Side-chain substitutions in a minibinder against adenine phosphoribosyltransferase

The target is adenine phosphoribosyltransferase from Percomorphaceae, a purine salvage enzyme that converts adenine to AMP. The site consists mainly of loops and strands, with a few helical residues, and the binder is a 93-residue helical miniprotein.

Target sequence: MAESSESKLRLIERHIRAFQNFPKEGILFRDICPILKNPACLTAVMDLLEEHVRNNHQQVDLIVGLDARGFLFGPLLAQRLGVGFVLVRKKGKLPGATVSVAYNLEYGKAEVEVQEDAVTAGQKVLIIDDLLATGGTMHAACELMKKQQAEVLGCMVIVELKDLKGTDRLKDQKVFSLIQY

Starting binder sequence: GRVLREVEAGIQALKEHAAAEMKGVDAGRDLSLEQQVALAARRMEILEELLRRLQATGDTSPRARRAEHEIKVMLLKATFGYPELFPEVFDLQ

Co-folded model of the target and the binder:
Amino acid sequence: MAESSESKLRLIERHIRAFQNFPKEGILFRDICPILKNPACLTAVMDLLEEHVRNNHQQVDLIVGLDARGFLFGPLLAQRLGVGFVLVRKKGKLPGATVSVAYNLEYGKAEVEVQEDAVTAGQKVLIIDDLLATGGTMHAACELMKKQQAEVLGCMVIVELKDLKGTDRLKDQKVFSLIQY
Amino acid sequence: GRVLREVEAGIQALKEHAAAEMKGVDAGRDLSLEQQVALAARRMEILEELLRRLQATGDTSPRARRAEHEIKVMLLKATFGYPELFPEVFDLQ
């Protein structure tokens, strides 16, 4: 018998630690490492992500994970769904021919890239990361997939930091988060 | 208080400087990543000092709490915007 969604969410939340003043004074850091260490908790995370996909999306061709902690969950989800997994990384970290997208930060720019041959036009993708903060990286990943003529079905994260209003940059996307702070 | 007003002015000055930087970026001025990281580091130092000064007052008024919250949000935005400031935290090992 599977646990209820509420019970799974409570288990997951209990395994997210908070560290005041890390990495720097004034920052409350949300640490998800205990989720990875606890097999029942990690299973609960993956169960809820898989359930969300099955309930909300009919066909998914690829899971796209964002650098770096999206790589911890994305392949697990892809394997459960029986689909492939693709890396989106900071510019300069992937070998071979890449395509990149720049996006604005508060006072500058950042870039992300994907290998040019990683995504085929018309493929339906879900984008996953561990955390939604400002939404900049996730938005850039969405734009990168669109540039490769893929269809972005939605975005998924474990943790959403609501005060940073990351969903404001993702207005045209379905955004799913398990735990919100 | 005078300290709270100075902290609020400091917060506003940082916001205005960021807006002015983005106007330059929109007009085609590019900062290197190294330059952006150095700017982020300096702004975090200013934010930390504003936070220290505010917390030292012991002021728990709603206005002081709003200023403190805003500093903390700005610190978080810089951290996630420039993870190069903290490679030991954000690099996957």
């Amino acid at each position: 018998m599977a646990e209820s969604s509420e019970s799974k969410l409570r288990l997951i939340e209990r395994h997210i630690r908070a560290f005041q003043n890390f990495p720097k004074e004034g920052i409350l850091f949300r640490d998800i490492c205990p989720i990875l260490k606890n097999p029942a908790c990690l299973t609960a995370v993956m169960d809820l992500l898989e359930e969300h996909v099955r309930n909300n999306h009919q066909q998914v061709d690829l899971i796209v994970g964002l650098d770096a902690r999206g790589f911890l969950f994305g392949p697990l989800l892809a394997q459960r769904l029986g689909v492939g997994f693709v890396l989106v990384r900071k510019k300069g970290k992937l070998p071979g021919a890449t395509v990149s997208v720049a996006y604005n930060l508060e006072y500058g720019k950042a870039e992300v890239e994907v290998q040019e041959d990683a995504v085929t036009a018309g493929q339906k993708v879900l984008i996953i990361d561990d955390l939604l903060a400002t939404g900049g990286t996730m938005h850039a990943a969405c734009e990168l997939m669109k540039k490769q003529q893929a269809e972005v079905l939605g975005c998924m994260v474990i943790v959403e930091l609501k005060d940073l209003k990351g969903t404001d940059r993702l207005k045209d996307q379905k955004v799913f988060s398990l735990i919100q702070y | 208080g005078r300290v709270l007003r100075e902290v609020e002015a400091g917060i506003q000055a940082l916001k205005e400087h960021a807006a002015a930087e983005m106007k330059g970026v929109d007009a085609g001025r590019d900062l290197s990543l190294e330059q952006q990281v150095a700017l982020a580091a300096r702004r975090m130092e200013i934010l930390e000092e504003l936070l220290r000064r505010l917390q030292a007052t012991g002021d728990t008024s709603p206005r002081a709490r709003r200023a403190e919250h805003e500093i903390k949000v700005m610190l978080l935005k810089a951290t996630f915007g420039y993870p190069e400031l903290f490679p030991e935290v954000f690099d996957l090992q």

All structures and effects described here are computed, and none is measured. Each round compares a variant with the template, the best design up to that point. At the start, binder helices 1 and 2 meet target residues 104–109, helix 3 reaches target L131, A133, L161 and L164, and helices 2 and 3 share target residues 22–29 with the binder's C-terminal loop.

Round 1 tests F86R, and binding is predicted to be impaired. In the template, this loop phenylalanine rests against target P23 and K24. The variant cannot be placed reliably, so its contacts are unknown, but arginine plausibly suffers from losing the ring and bringing positive charge near a lysine.

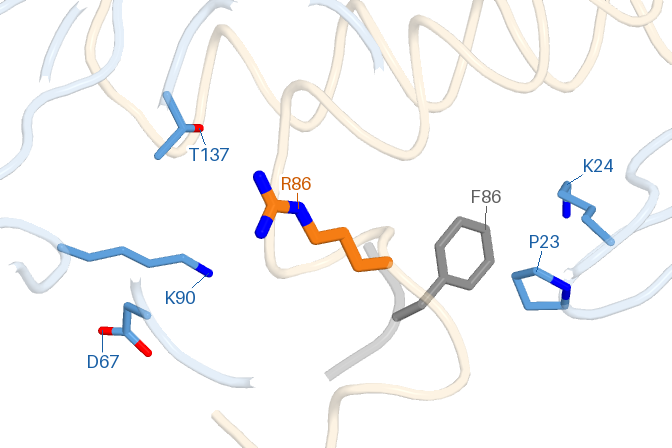
F86R laid onto the template's pose near target P23 and K24, with the old side chain gray, the new one orange and target residues blue. Throughout, dashed lines are the polar contacts of just the one model drawn; the text follows the consensus of the predictions, so the two can differ.

For V89E, in round 2, the model expects binding to fall. V89, farther along the same loop, contacts target F22, P23 and F29. No dependable pose emerges, though a carboxylate would presumably be costly to bury against these nonpolar rings.

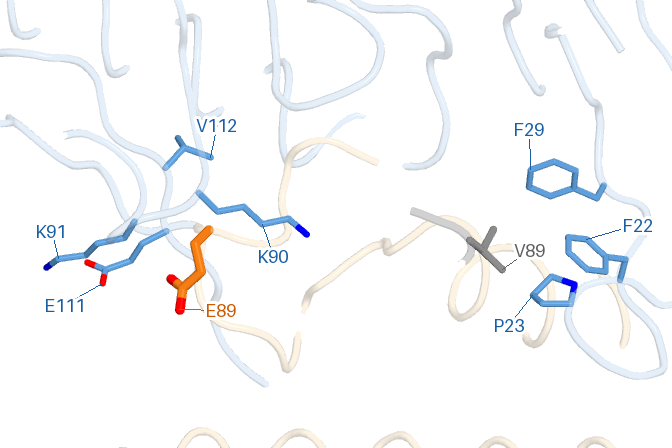
V89E laid onto the template's pose near target F22, P23 and F29.

In round 3, M22Q/E48Q greatly decreases the binder's predicted affinity. M22 on helix 1 lies against target N104, E106 and Y107, while E48 on helix 2 touches target E25 and forms a salt bridge with target K24. The variant's placement is uncertain, and this round alone cannot divide the blame.

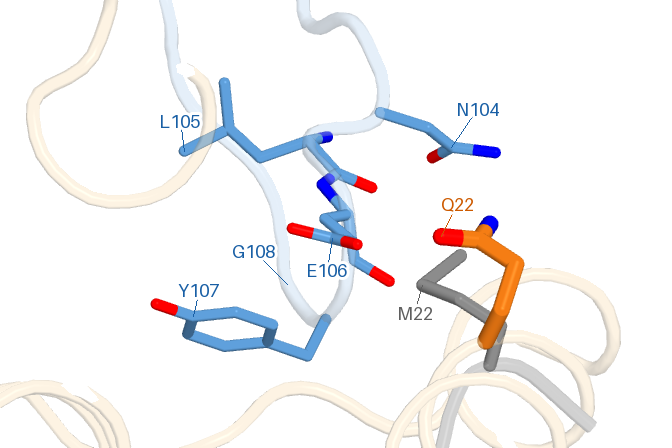
M22Q laid onto the template's pose near target N104, E106 and Y107.

With E48R/F86A, in round 4, the binder is expected to bind far less tightly. Both original residues contact target K24. Again there is no trustworthy pose; repulsion between arginine and that lysine, loss of the aromatic ring, or both could be responsible.

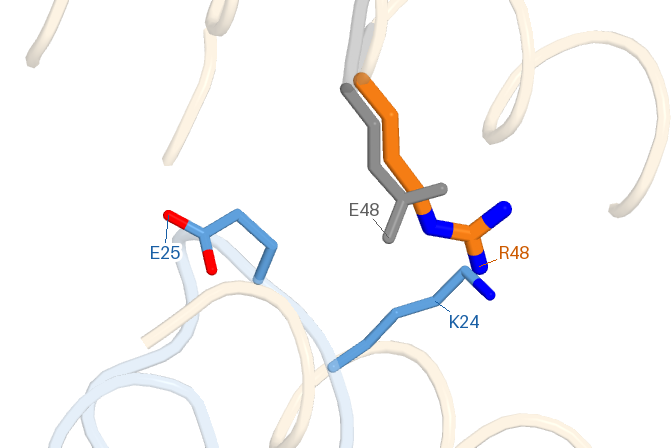
E48R laid onto the template's pose near target K24 and E25.

E48Q alone, in round 5, is a predicted gain for binding and enters the template. Glutamine gives up the salt bridge to target K24 and hydrogen-bonds to the backbone of target E25, while binder M44 shifts from target K24 to I27. A neutral amide may suit this mixed-charge loop better than either charge. The result also points to M22Q as the likely liability in round 3.

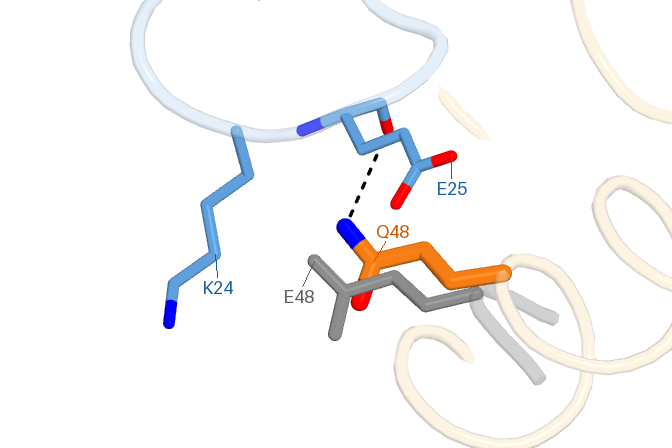
E48Q beside target K24 and E25.

In round 6, G81E helps modelled binding and is carried forward. The helix 3 glycine only grazes target L105, whereas glutamate packs against it and hydrogen-bonds to the backbone of target E106. Binder K77 also gains a salt bridge to target E106, although binder E84 loses one to target K90. Here the gains apparently outweigh the cost of bringing two glutamates together.

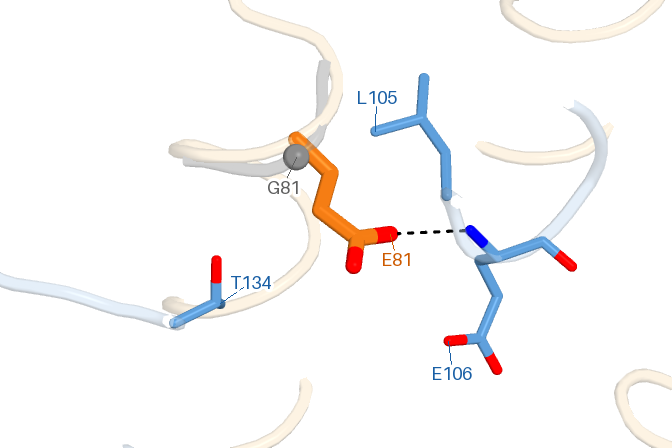
G81E beside target L105, E106 and T134.

Binding-wise, the V89M variant of round 7 is predicted to be essentially unchanged, so valine stays. In this template valine touches only target F22, and methionine adds target P23 and F29. Together with round 2, this suggests that nonpolar character matters more here than reach.

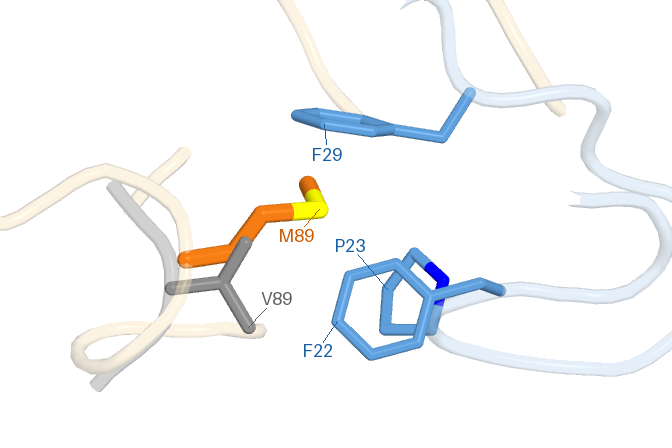
V89M beside target F22, P23 and F29.

For F90L, in round 8, the model expects binding to hold, and the template is kept. The loop phenylalanine lies against target F29, while leucine finds no lasting partner, and binder L92 loses target R69. These contacts appear dispensable.

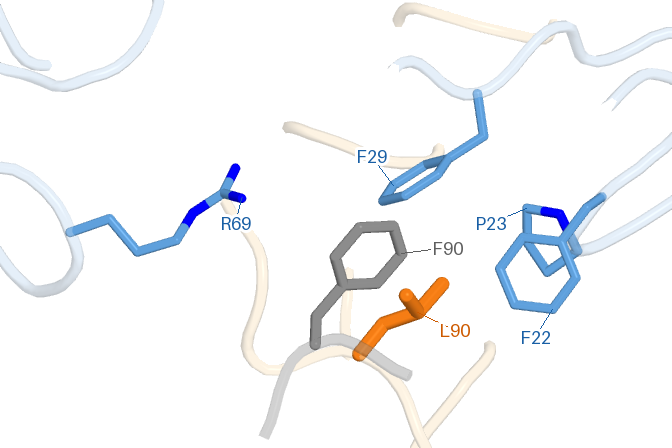
F90L with target F22, P23, F29 and R69.

In round 9, Q36F/P83D decreases computed affinity and is dropped. On helix 2, residue 36 moves from target Y107 to L105, and the new loop aspartate forms a salt bridge with target K90. Meanwhile binder V25 and A40 lose target G108 and Y107, respectively, and binder K77 loses its salt bridge. A disturbed fit around target Y107 may outweigh the new ion pair, but neither substitution is tested alone.

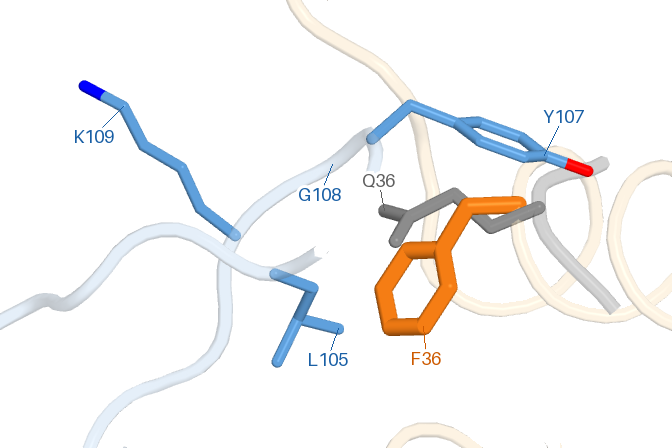
Q36F with target L105, Y107, G108 and K109.

With M22S/F80V, in round 10, the binder is expected to bind less tightly, and the template stands. Methionine spans target N104, E106, Y107 and G108, but serine only brushes E106. On helix 3, phenylalanine covers target L131, A133, L161 and L164, of which valine retains just A133. Both shorter side chains give up packing, so either could account for the decline.

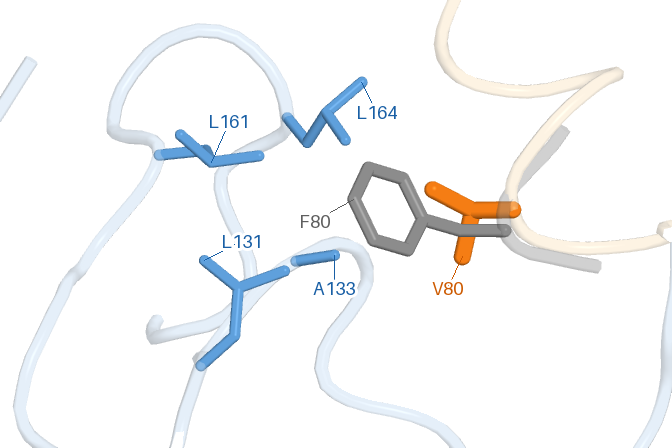
F80V with target L131, A133, L161 and L164.

R43E/F80Y, in round 11, is a computed gain for binding, and both substitutions join the template. On helix 2, residue 43 trades a salt bridge with target E106 for a hydrogen bond to target Y107, despite now sitting near a like charge. Y80 keeps target L131, A133 and L161. Binder A18 gains contact with target Y107, and binder Q36 hydrogen-bonds to the backbone of target K109, although binder K77 loses its salt bridge. A closer fit around target Y107 may explain the gain, but the credit belongs to the pair.

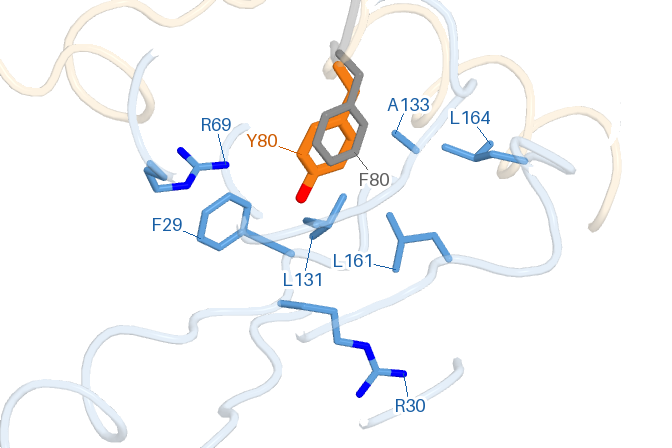
F80Y with target L131, A133, L161 and L164.

In round 12, A78L is binding-neutral in the model and is not retained. This helix 3 alanine has no consistent contact with the target, and leucine only just reaches target E106 and Y107, probably burying too little surface to matter.

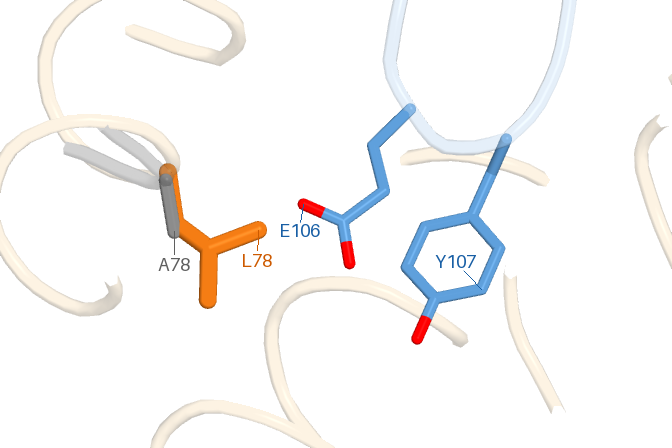
A78L near target E106 and Y107.

Round 13 tests Q36Y/V73N, for which binding is predicted to be impaired, leaving the template as it is. Tyrosine still contacts target Y107 and G108 but loses glutamine's hydrogen bond to the backbone of target K109. On helix 3, residue 73 turns polar and shifts from target D163 to L164. As in round 9, binder V25 and A40 lose contacts, suggesting that a ring at position 36 displaces its neighbours, though V73N may also contribute.

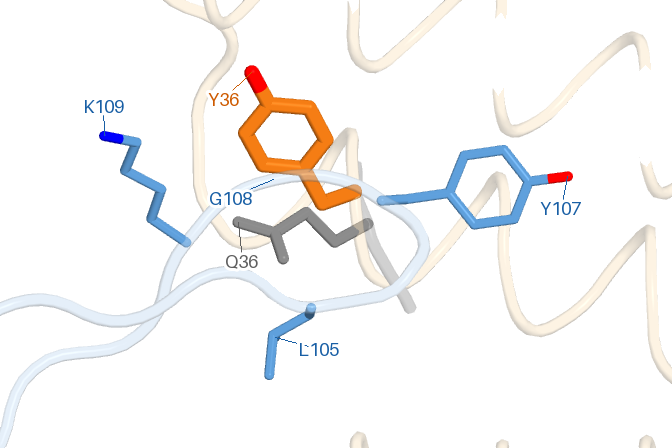
Q36Y with target L105, Y107, G108 and K109.

For A18W/Q36D, in round 14, the model expects binding to fall sharply, and the pair is discarded. The helix 1 tryptophan adds a hydrogen bond to the backbone of target E106, but binder M22 loses target E106, Y107 and G108. Aspartate keeps target Y107 while losing target G108 and the bond to K109. Crowding by tryptophan and the loss of glutamine's amide are both plausible causes.

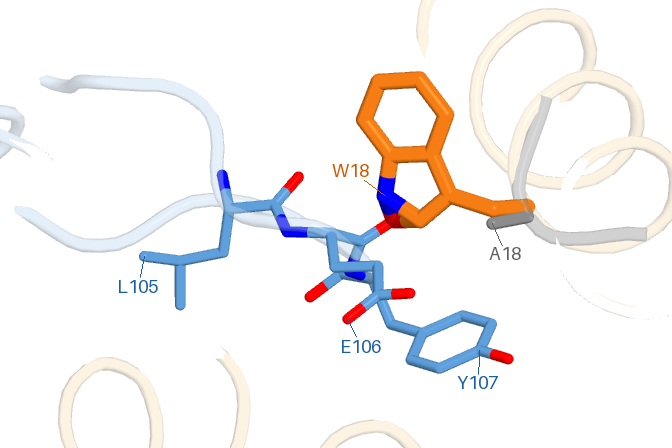
A18W with target L105, E106 and Y107.

In round 15, the reversion E81G does not appreciably alter predicted affinity, so glutamate remains. Glycine gives up the backbone hydrogen bond to target E106, contact with target T134 and most packing against target L105. These losses do not explain the outcome. The contrast with round 6 may reflect context: with binder residue 43 now acidic too, repulsion near target E106 could cancel what E81 offers.

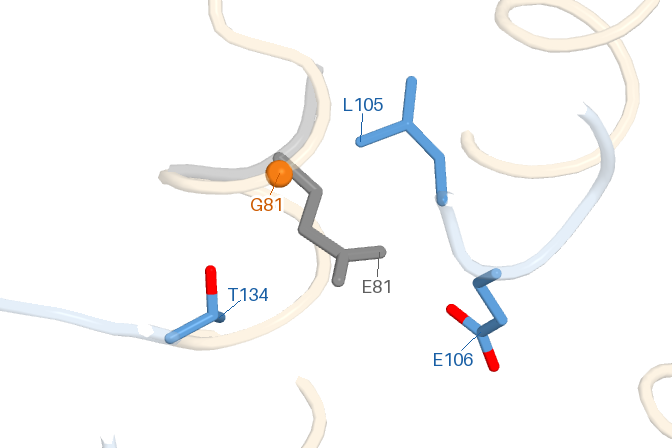
E81G with target L105, E106 and T134.

The best design overall is that of round 11, which carries R43E/E48Q/F80Y/G81E. It has a confidently modelled interface and is predicted to bind far better than the start.

Final binder sequence: GRVLREVEAGIQALKEHAAAEMKGVDAGRDLSLEQQVALAAREMEILQELLRRLQATGDTSPRARRAEHEIKVMLLKATYEYPELFPEVFDLQ

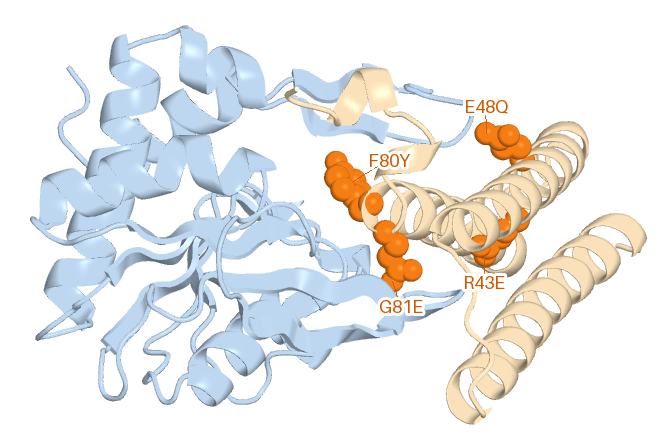
The final complex, with the target pale blue, the binder pale orange and the side chains that differ from the start as orange spheres.

The predictions favor a binder that holds three parts of this target. Around target Y107, they favor methionine at binder position 22, a small residue at 18, glutamine at 36 for backbone hydrogen bonding, and glutamate at 43, tested only alongside Y80. Glutamate at 81 helps in one background and is dispensable in another. Against target L131, A133 and L161, they favor an aromatic residue at 80. Along target residues 22–29, they favor neutral glutamine at 48, phenylalanine at 86 and a nonpolar residue at 89. Positions 78 and 90 tolerate leucine without benefit. The clearest things to avoid are arginine at 86 and glutamate at 89. Paired substitutions also argue, less directly, against polar residues at 22, rings or aspartate at 36, bulk at 18, arginine at 48 and a small side chain at 80.